Side-chain requirements of an antibody Fv directed at an Arm DNA-binding domain

The target is an Arm DNA-binding domain-containing protein, modelled with the sequence: MIELSNRPTRAKRIVVVQLKDKKPEPFRTCPEIYLKYDKEKIGICLNALWNALAKDGCYENKKCKISYQNIEQLKTLVWE

The starting antibody Fv, with its heavy (H:) and light (L:) chains each numbered sequentially, is: VH: EVQLQQSGPELVKPGASVKVSCKASGYDFTFDYVYWVKQNHGESLEWIAYIKPYYDEAFYNQKFQGKATVTLDKSSSTAFMHLNSLTSEDSAVYYCARLDDGFLFWGQGTLVTVSA VL: QAVVTQESALTTSPGETVTLTCRSSTGAITDGYLTNWVQEKPDHLFSGLIGVTSRRNPGVPARFSGSLTGDKAVLTITGAQTEDEAIYFCALLKHGAAVFGGGTKLTVL

A model of the two together, with the target as the first chain:
């Protein structure tokens, strides 16, 4: 998977949020996470999350794990 | 760039139903939020509903409960809004809009005219 | 439910800087909203301008900027042009729901 080569296009990249003790939950982009969850629930504000994902492609704190994923990899995973 | 194309204008009689479509060409909006918005004659805007395509979950403004039903055909990247039991108060321009990366992208609008 | 208030009308001139405001009846507009600005031109042509309070939609001219100031959201047009004559709506997005302001009619003379 070539995540950096796909950054300009949104069609192939998604963001997956896994709250502690919860199943992974896909979102199209980072702002949509905050449409559903307040920043207190996630433990990081949107701008800081963008910076972390731009740097590492992933982010983790005691409340959640968040990462960019390829949409094709999501289609092969079994989620509930 | 993604374009939202809505179905054409509708002229219908009171009591009829109408189904407005909103197609995203060349794009899979499975994870987008898709909003439906009514523009009243006084130019005010009201959100009607939104749908989360991945979860096939629709949420409605209480004001439009029972009036509107929103659905999605994922295979064609097309969202639909069905309006039932139309009255003259339902005459308006109806928009779909998708929310992506925190930005709204709007369809061109669908004029619905309810006339005896 | 929140009531979102905007100036009903503003008049400016080409080259002037104009500021449009957006207030919520329920309290300050914070970065907890996905605040958007939308432009409506004749005949019901809607275009997104600003998302996430301050980010310009793709293709939007740099003269449009958004911010939070005090308790309100603000759209600033720096160097207004005659083509900017339009109605401008703010939209507050949170928990899926969208609440629109009443719109500001901007006249450029």
């Amino acid at each position: 998977m070539i995540e950096l080569s796909n950054r300009p296009t949104r069609a192939k990249r998604i963001v997956v949020v896994q709250l502690k003790d919860k199943k992974p939950e896909p979102f199209r982009t980072c702002p949509e996470i905050y449409l559903k969850y307040d920043k207190e629930k996630i433990g990081i504000c949107l701008n800081a999350l963008w910076n972390a994902l731009a740097k590492d492609g992933c982010y983790e704190n005691k409340k959640c794990k968040i990462s960019y994923q390829n949409i094709e990899q999501l289609k092969t995973l079994v989620w509930e | 760039e993604v374009q939202l194309q809505q179905s054409g204008p509708e002229l219908v009689k009171p009591g009829a139903s109408v189904k407005v479509s909103c197609k995203a060409s060349g794009y899979d909006f499975t994870f987008d939020y898709v909003y439906w918005v009514k523009q009243n004659h006084g130019e005010s805007l009201e959100w009607i509903a939104y749908i989360k395509p991945y979860y096939d979950e629709a949420f409605y403004n209480q004001k439009f409960q029972g009036k509107a039903t929103v659905t999605l055909d994922k295979s064609s990247s097309t969202a639909f809004m069905h309006l039932n039991s139309l009255t003259s108060e339902d005459s308006a321009v109806y928009y779909c809009a998708r929310l992506d990366d925190g930005f709204l992208f709007w369809g061109q609008g669908t004029l619905v005219t309810v006339s005896a | 439910q929140a009531v979102v208030t905007q100036e009903s009308a503003l008049t400016t001139s080409p080259g002037e800087t104009v500021t449009l405001t957006c207030r919520s009846s329920t309290g300050a507009i914070t970065d907890g909203y996905l605040t958007n600005w939308v432009q409506e031109k004749p005949d019901h042509l809607f275009s997104g301008l600003i998302g996430v309070t301050s980010r310009r939609n793709p293709g939007v001219p740099a003269r449009f900027s958004g911010s939070l100031t005090g308790d309100k959201a603000v759209l600033t047009i720096t160097g207004a042009q005659t083509e900017d004559e339009a109605i401008y709506f703010c939209a507050l997005l949170k928990h899926g729901a969208a609440v629109f302001g009443g719109g500001t009619k901007l006249t450029v003379l």

All structures and effects on binding described here are computed predictions, and however plausible, none has been measured.

The first round applies H:K52F + L:G32D + L:A97Y to the starting design. H:K52, in CDR-H2, lies near the similarly charged K36 of the target, while L:G32 in CDR-L1 and L:A97 in CDR-L3 make no lasting contact. The combination is expected to enhance affinity and becomes the template, the best design so far, on which further mutations are made. L:D32 forms a salt bridge with target K39 and rests against target Y34, whereas H:F52 only grazes target P26 and L:Y97 stays out of contact. The pose shifts, pairing H:D100 with target R28 and bringing L:D31 to target L46 and N47, at the cost of backbone hydrogen bonds to target T29 and L35. Removing a repulsion and adding an attraction probably helps, although the individual effects cannot be separated.

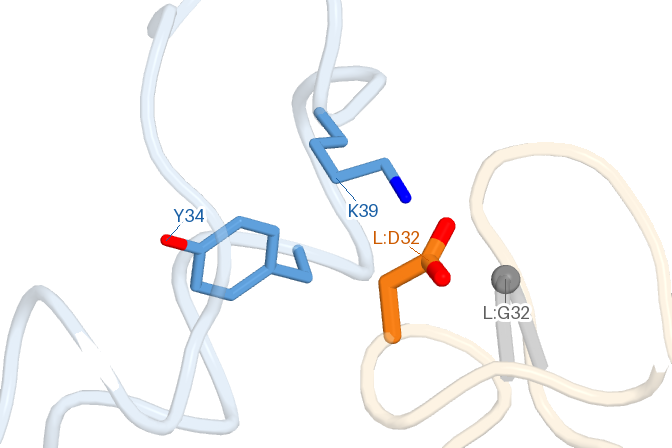
L:G32D is shown beside target Y34 and K39, with the old side chain in gray, the new one in orange and target residues in blue. Dashes in these pictures mark polar contacts in a single prediction; some don't hold up in repeat predictions, and the text doesn't count them.

The second round tests H:Y50L + H:D101T + L:D32S. H:Y50, in CDR-H2, hydrogen bonds to the backbone of target L35; H:D101, in CDR-H3, hydrogen bonds to target T29 and E32, despite sharing the latter's charge; and L:D32 holds target K39. Together the mutations are expected to reduce affinity sharply, and they are discarded. No reliable pose emerges, so the loss of several polar anchors at once is only a likely explanation.

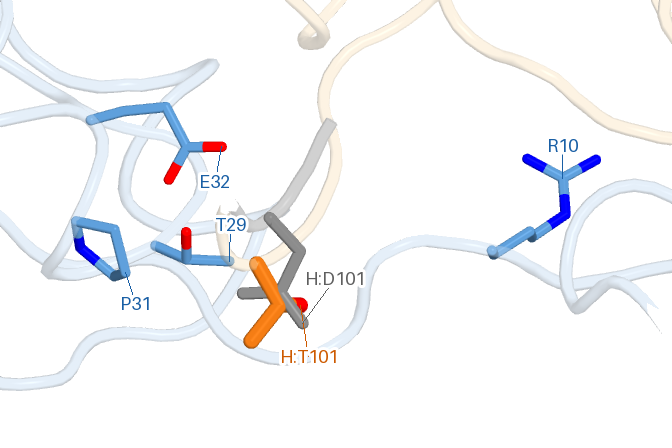
H:D101T is shown with target R10, T29, P31 and E32.

In the third round, H:Y27R + H:G102V + L:L93I alters residues of CDR-H1, CDR-H3 and CDR-L3 that only brush target R28, E32 and L35, respectively. A large reduction in affinity is expected, and the template stands. The complex cannot be modelled with confidence. An arginine near target R28 could be repelled, and the β-branched replacements could distort their loops, but none can be singled out.

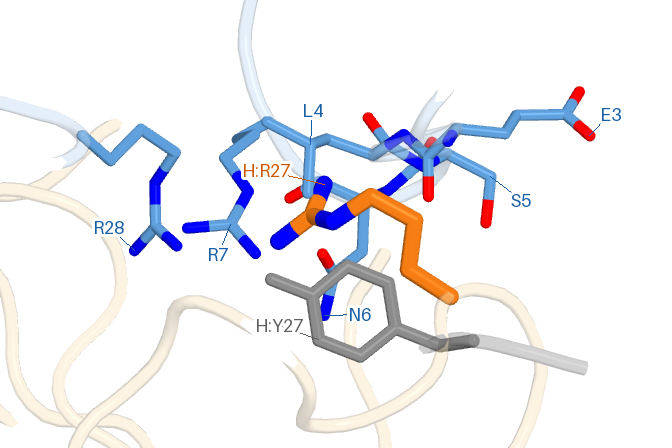
H:Y27R is shown with target E3 through R7 and R28.

The fourth round makes the single mutation L:D31V in CDR-L1. The aspartate lies against target L46 and N47, hydrogen bonding to their backbone and to the asparagine side chain. Its replacement is expected to reduce affinity greatly and is not kept. The variant has no dependable pose. Valine's side chain cannot hydrogen bond, and a branched hydrophobic group probably suits this polar site poorly.

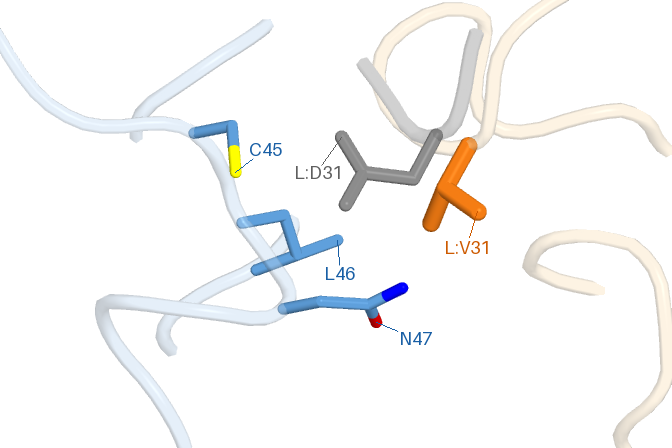
L:D31V is shown with target C45, L46 and N47.

Round five introduces L:K94L in CDR-L3, where the lysine lightly touches target Y34, L35 and D38. Affinity is expected to stay about the same, so the lysine remains. Leucine likewise skims target Y34 and L35, while H:Y50 gains packing against target L35 and L:D31 loses it against target L46. This side chain appears too peripheral to matter much.

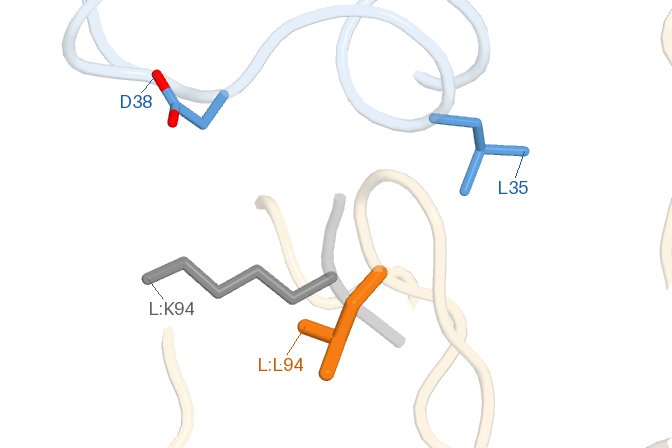
L:K94L is shown with target L35 and D38.

Round six moves to the adjacent position with L:L93V, shortening a leucine that has only marginal contact with target L35. This mutation is expected to reduce affinity and is dropped. No trustworthy pose is obtained, and so faint a contact hardly explains the loss. Since isoleucine here was also part of an unfavorable combination, leucine may support the shape of CDR-L3 in a way that β-branched residues do not.

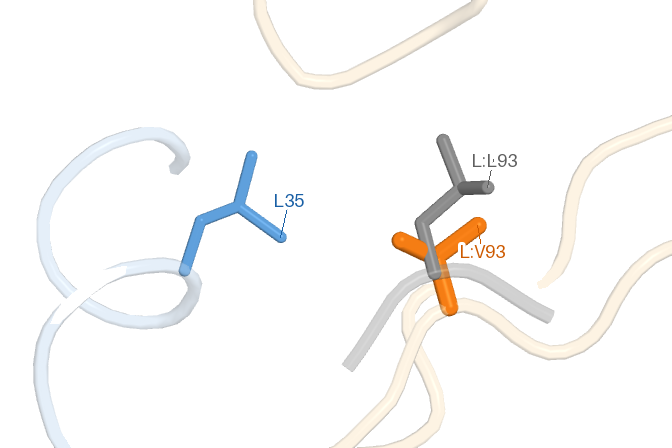
L:L93V is shown with target L35.

The seventh round examines H:G102K, at a CDR-H3 glycine that just reaches target E32. The expected effect is reduced affinity, and the glycine is retained. The lysine finds no steady partner, even with that glutamate nearby. The pose moves, breaking the salt bridge from H:D100 to target R28 and the packing of L:H95 on target L35. The loop may need glycine's small size or backbone freedom, which would also fit the result with valine in round three.

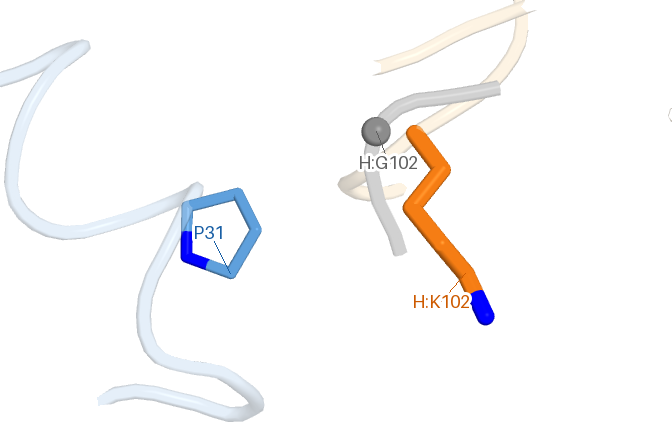
H:G102K is shown with target P31.

Round eight changes the next CDR-H3 residue through H:F103K. The phenylalanine has no persistent contact with the target. The mutation is expected to enhance affinity greatly, and the variant becomes the template. The lysine does not engage the target either, but H:Y35 and H:Y50 now press on target L35, and H:L99 on target E32. Meanwhile, CDR-L1 loosens its hold on target Y34, L46 and N47. The benefit seems indirect, perhaps a resettling of CDR-H3 that seats the heavy chain more closely on the helix bearing target E32 and L35.

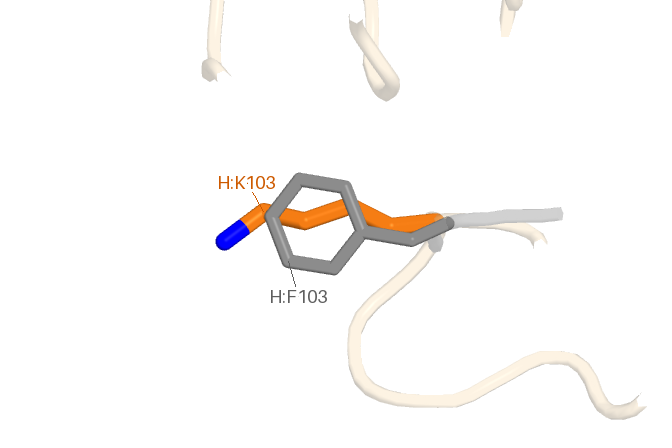
H:F103K is shown with no target residue near enough to be drawn.

The ninth round makes H:P53V in CDR-H2, at a proline that also lacks steady target contact. An enhancement of affinity is expected, and valine is carried forward. It makes no contact itself, but the neighboring H:F52 now lies against target K36 and H:F31 reaches target I14, although H:R98 approaches the like charge of target R28. Releasing proline's backbone constraint plausibly lets nearby aromatic rings fit better.

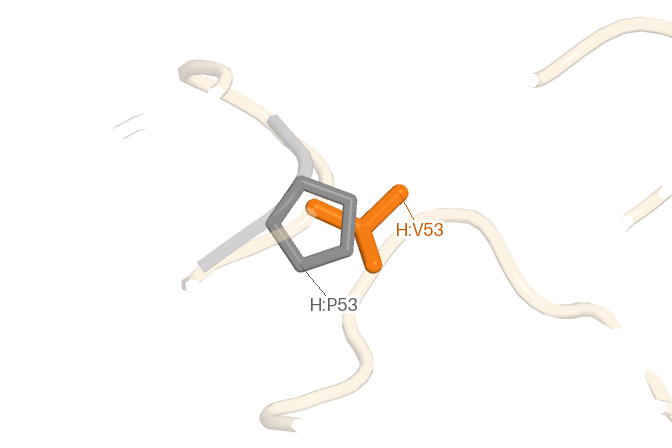
H:P53V is shown with no target residue in drawing range.

Round ten replaces three tyrosines through H:Y33V + H:Y54V + H:Y55D. H:Y33, in CDR-H1, covers target E32 and L35 and hydrogen bonds to the backbone of the former. In CDR-H2, H:Y54 rests on target P26, and H:Y55 on target E25 and K36. The set is expected to enhance affinity and joins the template. H:V33 still meets target E32, H:V54 scarcely reaches target P26, and H:D55 forms a salt bridge with target K36, though close to the acidic target E25. H:F52 gains contact with target L35, and L:H95 trades a hydrogen bond to that residue's backbone for one to target D38. The new charge pair and the room freed for H:F52 may outweigh the lost aromatic contacts, but no single mutation can be credited.

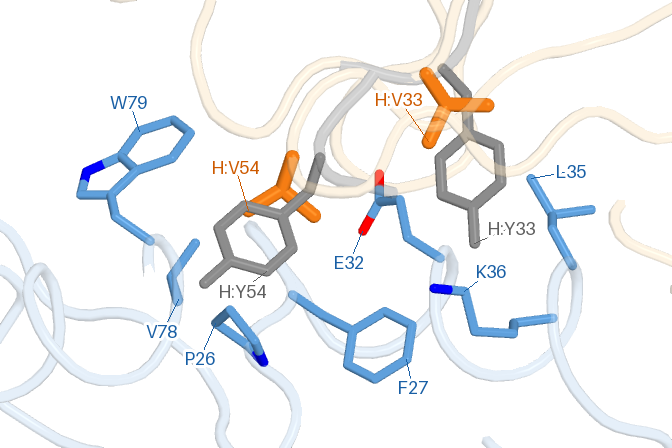
H:Y33V + H:Y54V is shown with target residues including P26, F27, E32, L35 and K36.

The eleventh round combines H:Y50Q + H:L99D + L:V52M. H:Y50 both packs against target L35 and bonds to its backbone, H:L99 in CDR-H3 contacts target E32 and L35, and L:V52 in CDR-L2 sits on target W50. These mutations are expected to reduce affinity severely, and none is adopted. Without a credible pose the cause is uncertain, but an aspartate at H:99 would remove hydrophobic cover from target L35 and put a negative charge beside target E32. The other two changes may also contribute.

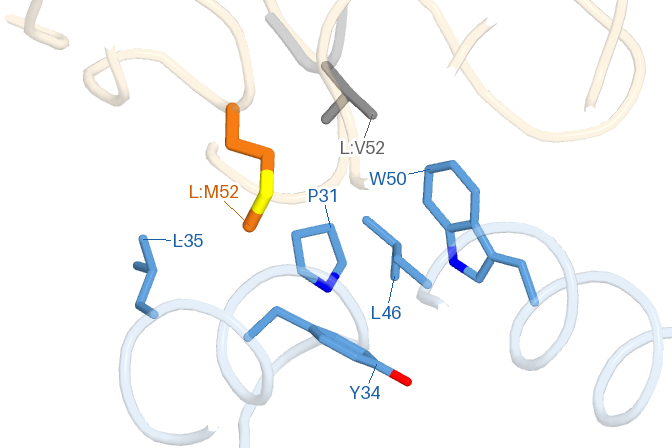
L:V52M is shown with target P31, Y34, L35, L46 and W50.

Round twelve tests H:D101G. The aspartate leans on target T29 and takes part in backbone hydrogen bonds with target T29 and E32. Little change in affinity is expected, and the template keeps its aspartate. Glycine loses the packing but preserves the backbone bonds, and H:G102 adds another to target E32. The position thus seems to work mainly through its main chain, so the loss in round two may reflect threonine's branching or the accompanying mutations.

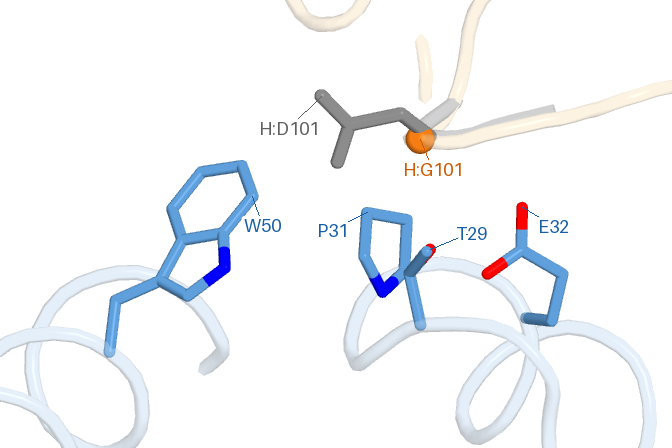
H:D101G is shown with target T29, P31, E32 and W50.

Round thirteen returns to CDR-L1 with L:D31S, at an aspartate that by now only grazes target N47. The mutation is expected to leave affinity essentially unchanged and is not taken up. Serine makes no stable contact. The contrast with valine in round four may arise because the aspartate's hydrogen bonds have already gone from this template, or because a small polar residue is tolerated where a hydrophobic one is not.

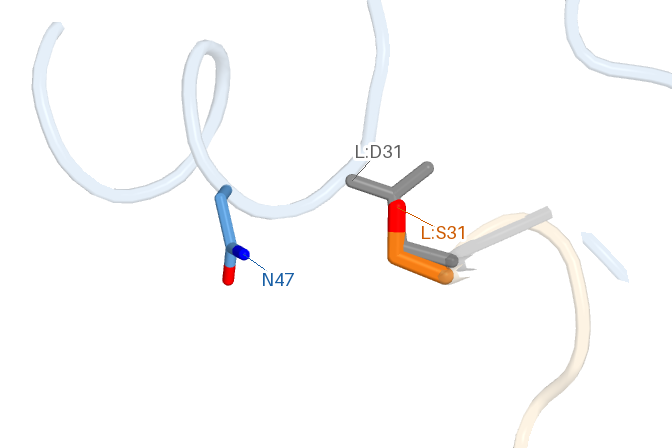
L:D31S is shown with target N47.

In the fourteenth round, H:V33H puts a ring in place of the valine that abuts target E32. It is expected to reduce affinity, so valine stays. Histidine touches both E32 and L35 of the target, and H:V54 settles on target P26, but L:H95 loses its hydrogen bond to target D38. A bulky residue at H:33 may hinder that bond, which was also absent with tyrosine here, and the added packing apparently does not compensate.

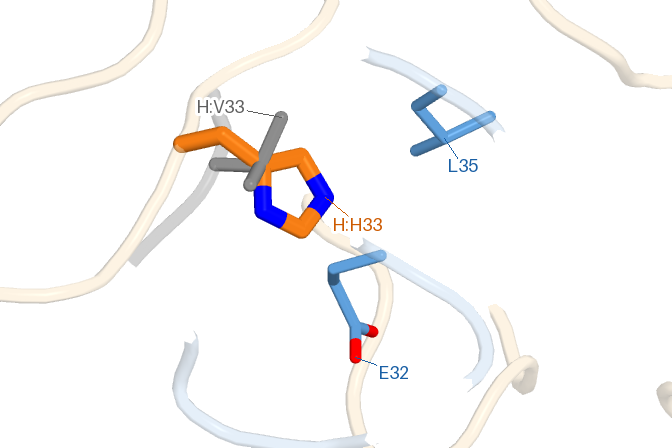
H:V33H is shown with target E32 and L35.

Round fifteen introduces H:E57Q in CDR-H2, where the glutamate forms a salt bridge with target K36. The expected affinity is about the same, and the template is unaltered. Glutamine hydrogen bonds to the same lysine, and a neutral partner probably suffices while H:D55 supplies a countercharge.

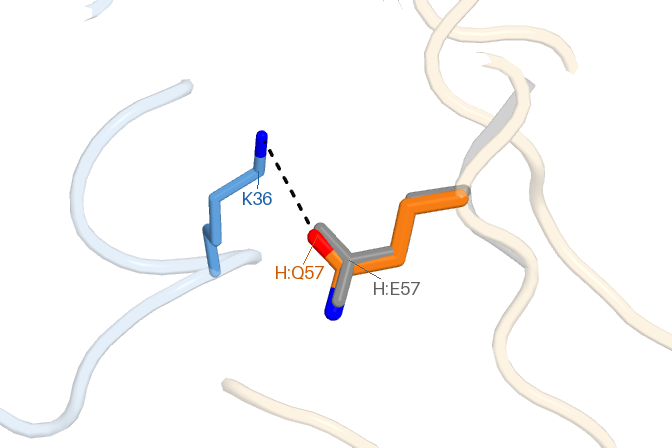
H:E57Q is shown with target K36.

The sixteenth round applies H:Y50F + H:D55R + L:H95Y. H:Y50 holds target L35 by packing and a hydrogen bond, and H:D55 pairs with target K36. L:H95, in CDR-L3, runs along target Y34 to D38, hydrogen bonding to target D38 and to the backbone of target Y34 and K36. The combination is expected to reduce affinity and is set aside. H:F50 keeps the packing without the hydrogen bond. H:R55 reaches target F27 and the backbone of target P26, but brings positive charge near target K36. L:Y95 retains the backbone bond with target Y34 while losing the bonds to target K36 and D38. These polar losses probably outweigh the new contacts, though their separate shares are unknown.

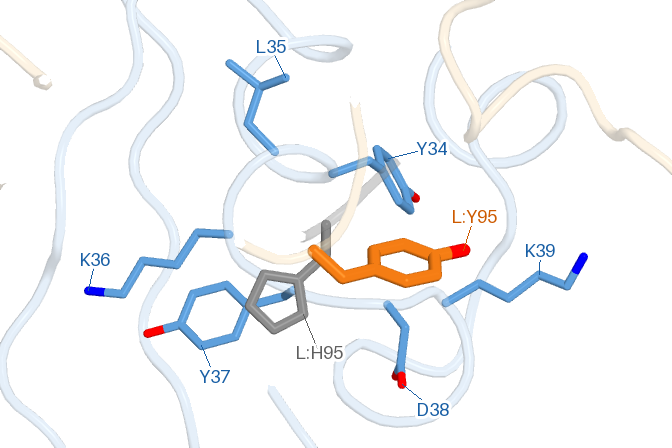
L:H95Y is shown with target Y34 through K39.

The best design overall is the template established in round ten, which carries H:Y33V + H:K52F + H:P53V + H:Y54V + H:Y55D + H:F103K + L:G32D + L:A97Y. Its interface is modelled with confidence, and its mutations are together expected to enhance affinity greatly over the starting design.

Its sequence is: VH: EVQLQQSGPELVKPGASVKVSCKASGYDFTFDVVYWVKQNHGESLEWIAYIFVVDDEAFYNQKFQGKATVTLDKSSSTAFMHLNSLTSEDSAVYYCARLDDGKLFWGQGTLVTVSA VL: QAVVTQESALTTSPGETVTLTCRSSTGAITDDYLTNWVQEKPDHLFSGLIGVTSRRNPGVPARFSGSLTGDKAVLTITGAQTEDEAIYFCALLKHGYAVFGGGTKLTVL

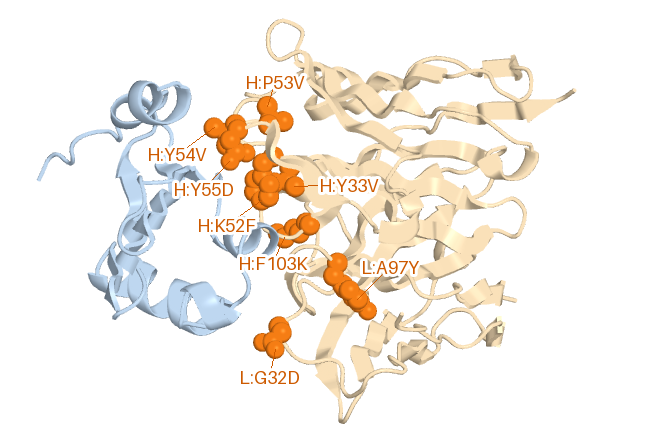
The whole final complex is shown with the target in pale blue, the binder in pale orange and the side chains that differ from the start as orange spheres.

The predictions favor a binder that surrounds the target's helical L35 with aromatic and aliphatic side chains, supplied here by H:Y35, H:Y50, H:F52, H:L99 and L:L34. Packing extends through H:F31 to target I14, P26, R28 and I71, and through L:V52 and L:R55 to target W50. The target's lysines are best met by acidic residues, H:D55 at K36 and L:D32 at K39, with either glutamate or glutamine at H:57. Hydrogen bonds come from the hydroxyl of H:Y50, from L:H95 and from the backbone at H:101. Several of these preferences rest only on modelled contacts or combined mutations, whereas the predicted gains from lysine at H:103 and valine at H:53, both outside the contact surface, come from single changes.

The predictions also favor keeping a compact valine at H:33, glycine at H:102, leucine at L:93 and a small polar residue at L:31. They argue against histidine at H:33, lysine at H:102, valine at L:93, and valine at L:31 while that position hydrogen bonds to the target. Less directly, they discourage positive charge near target K36 and polar or charged replacements in the hydrophobic cluster around target L35.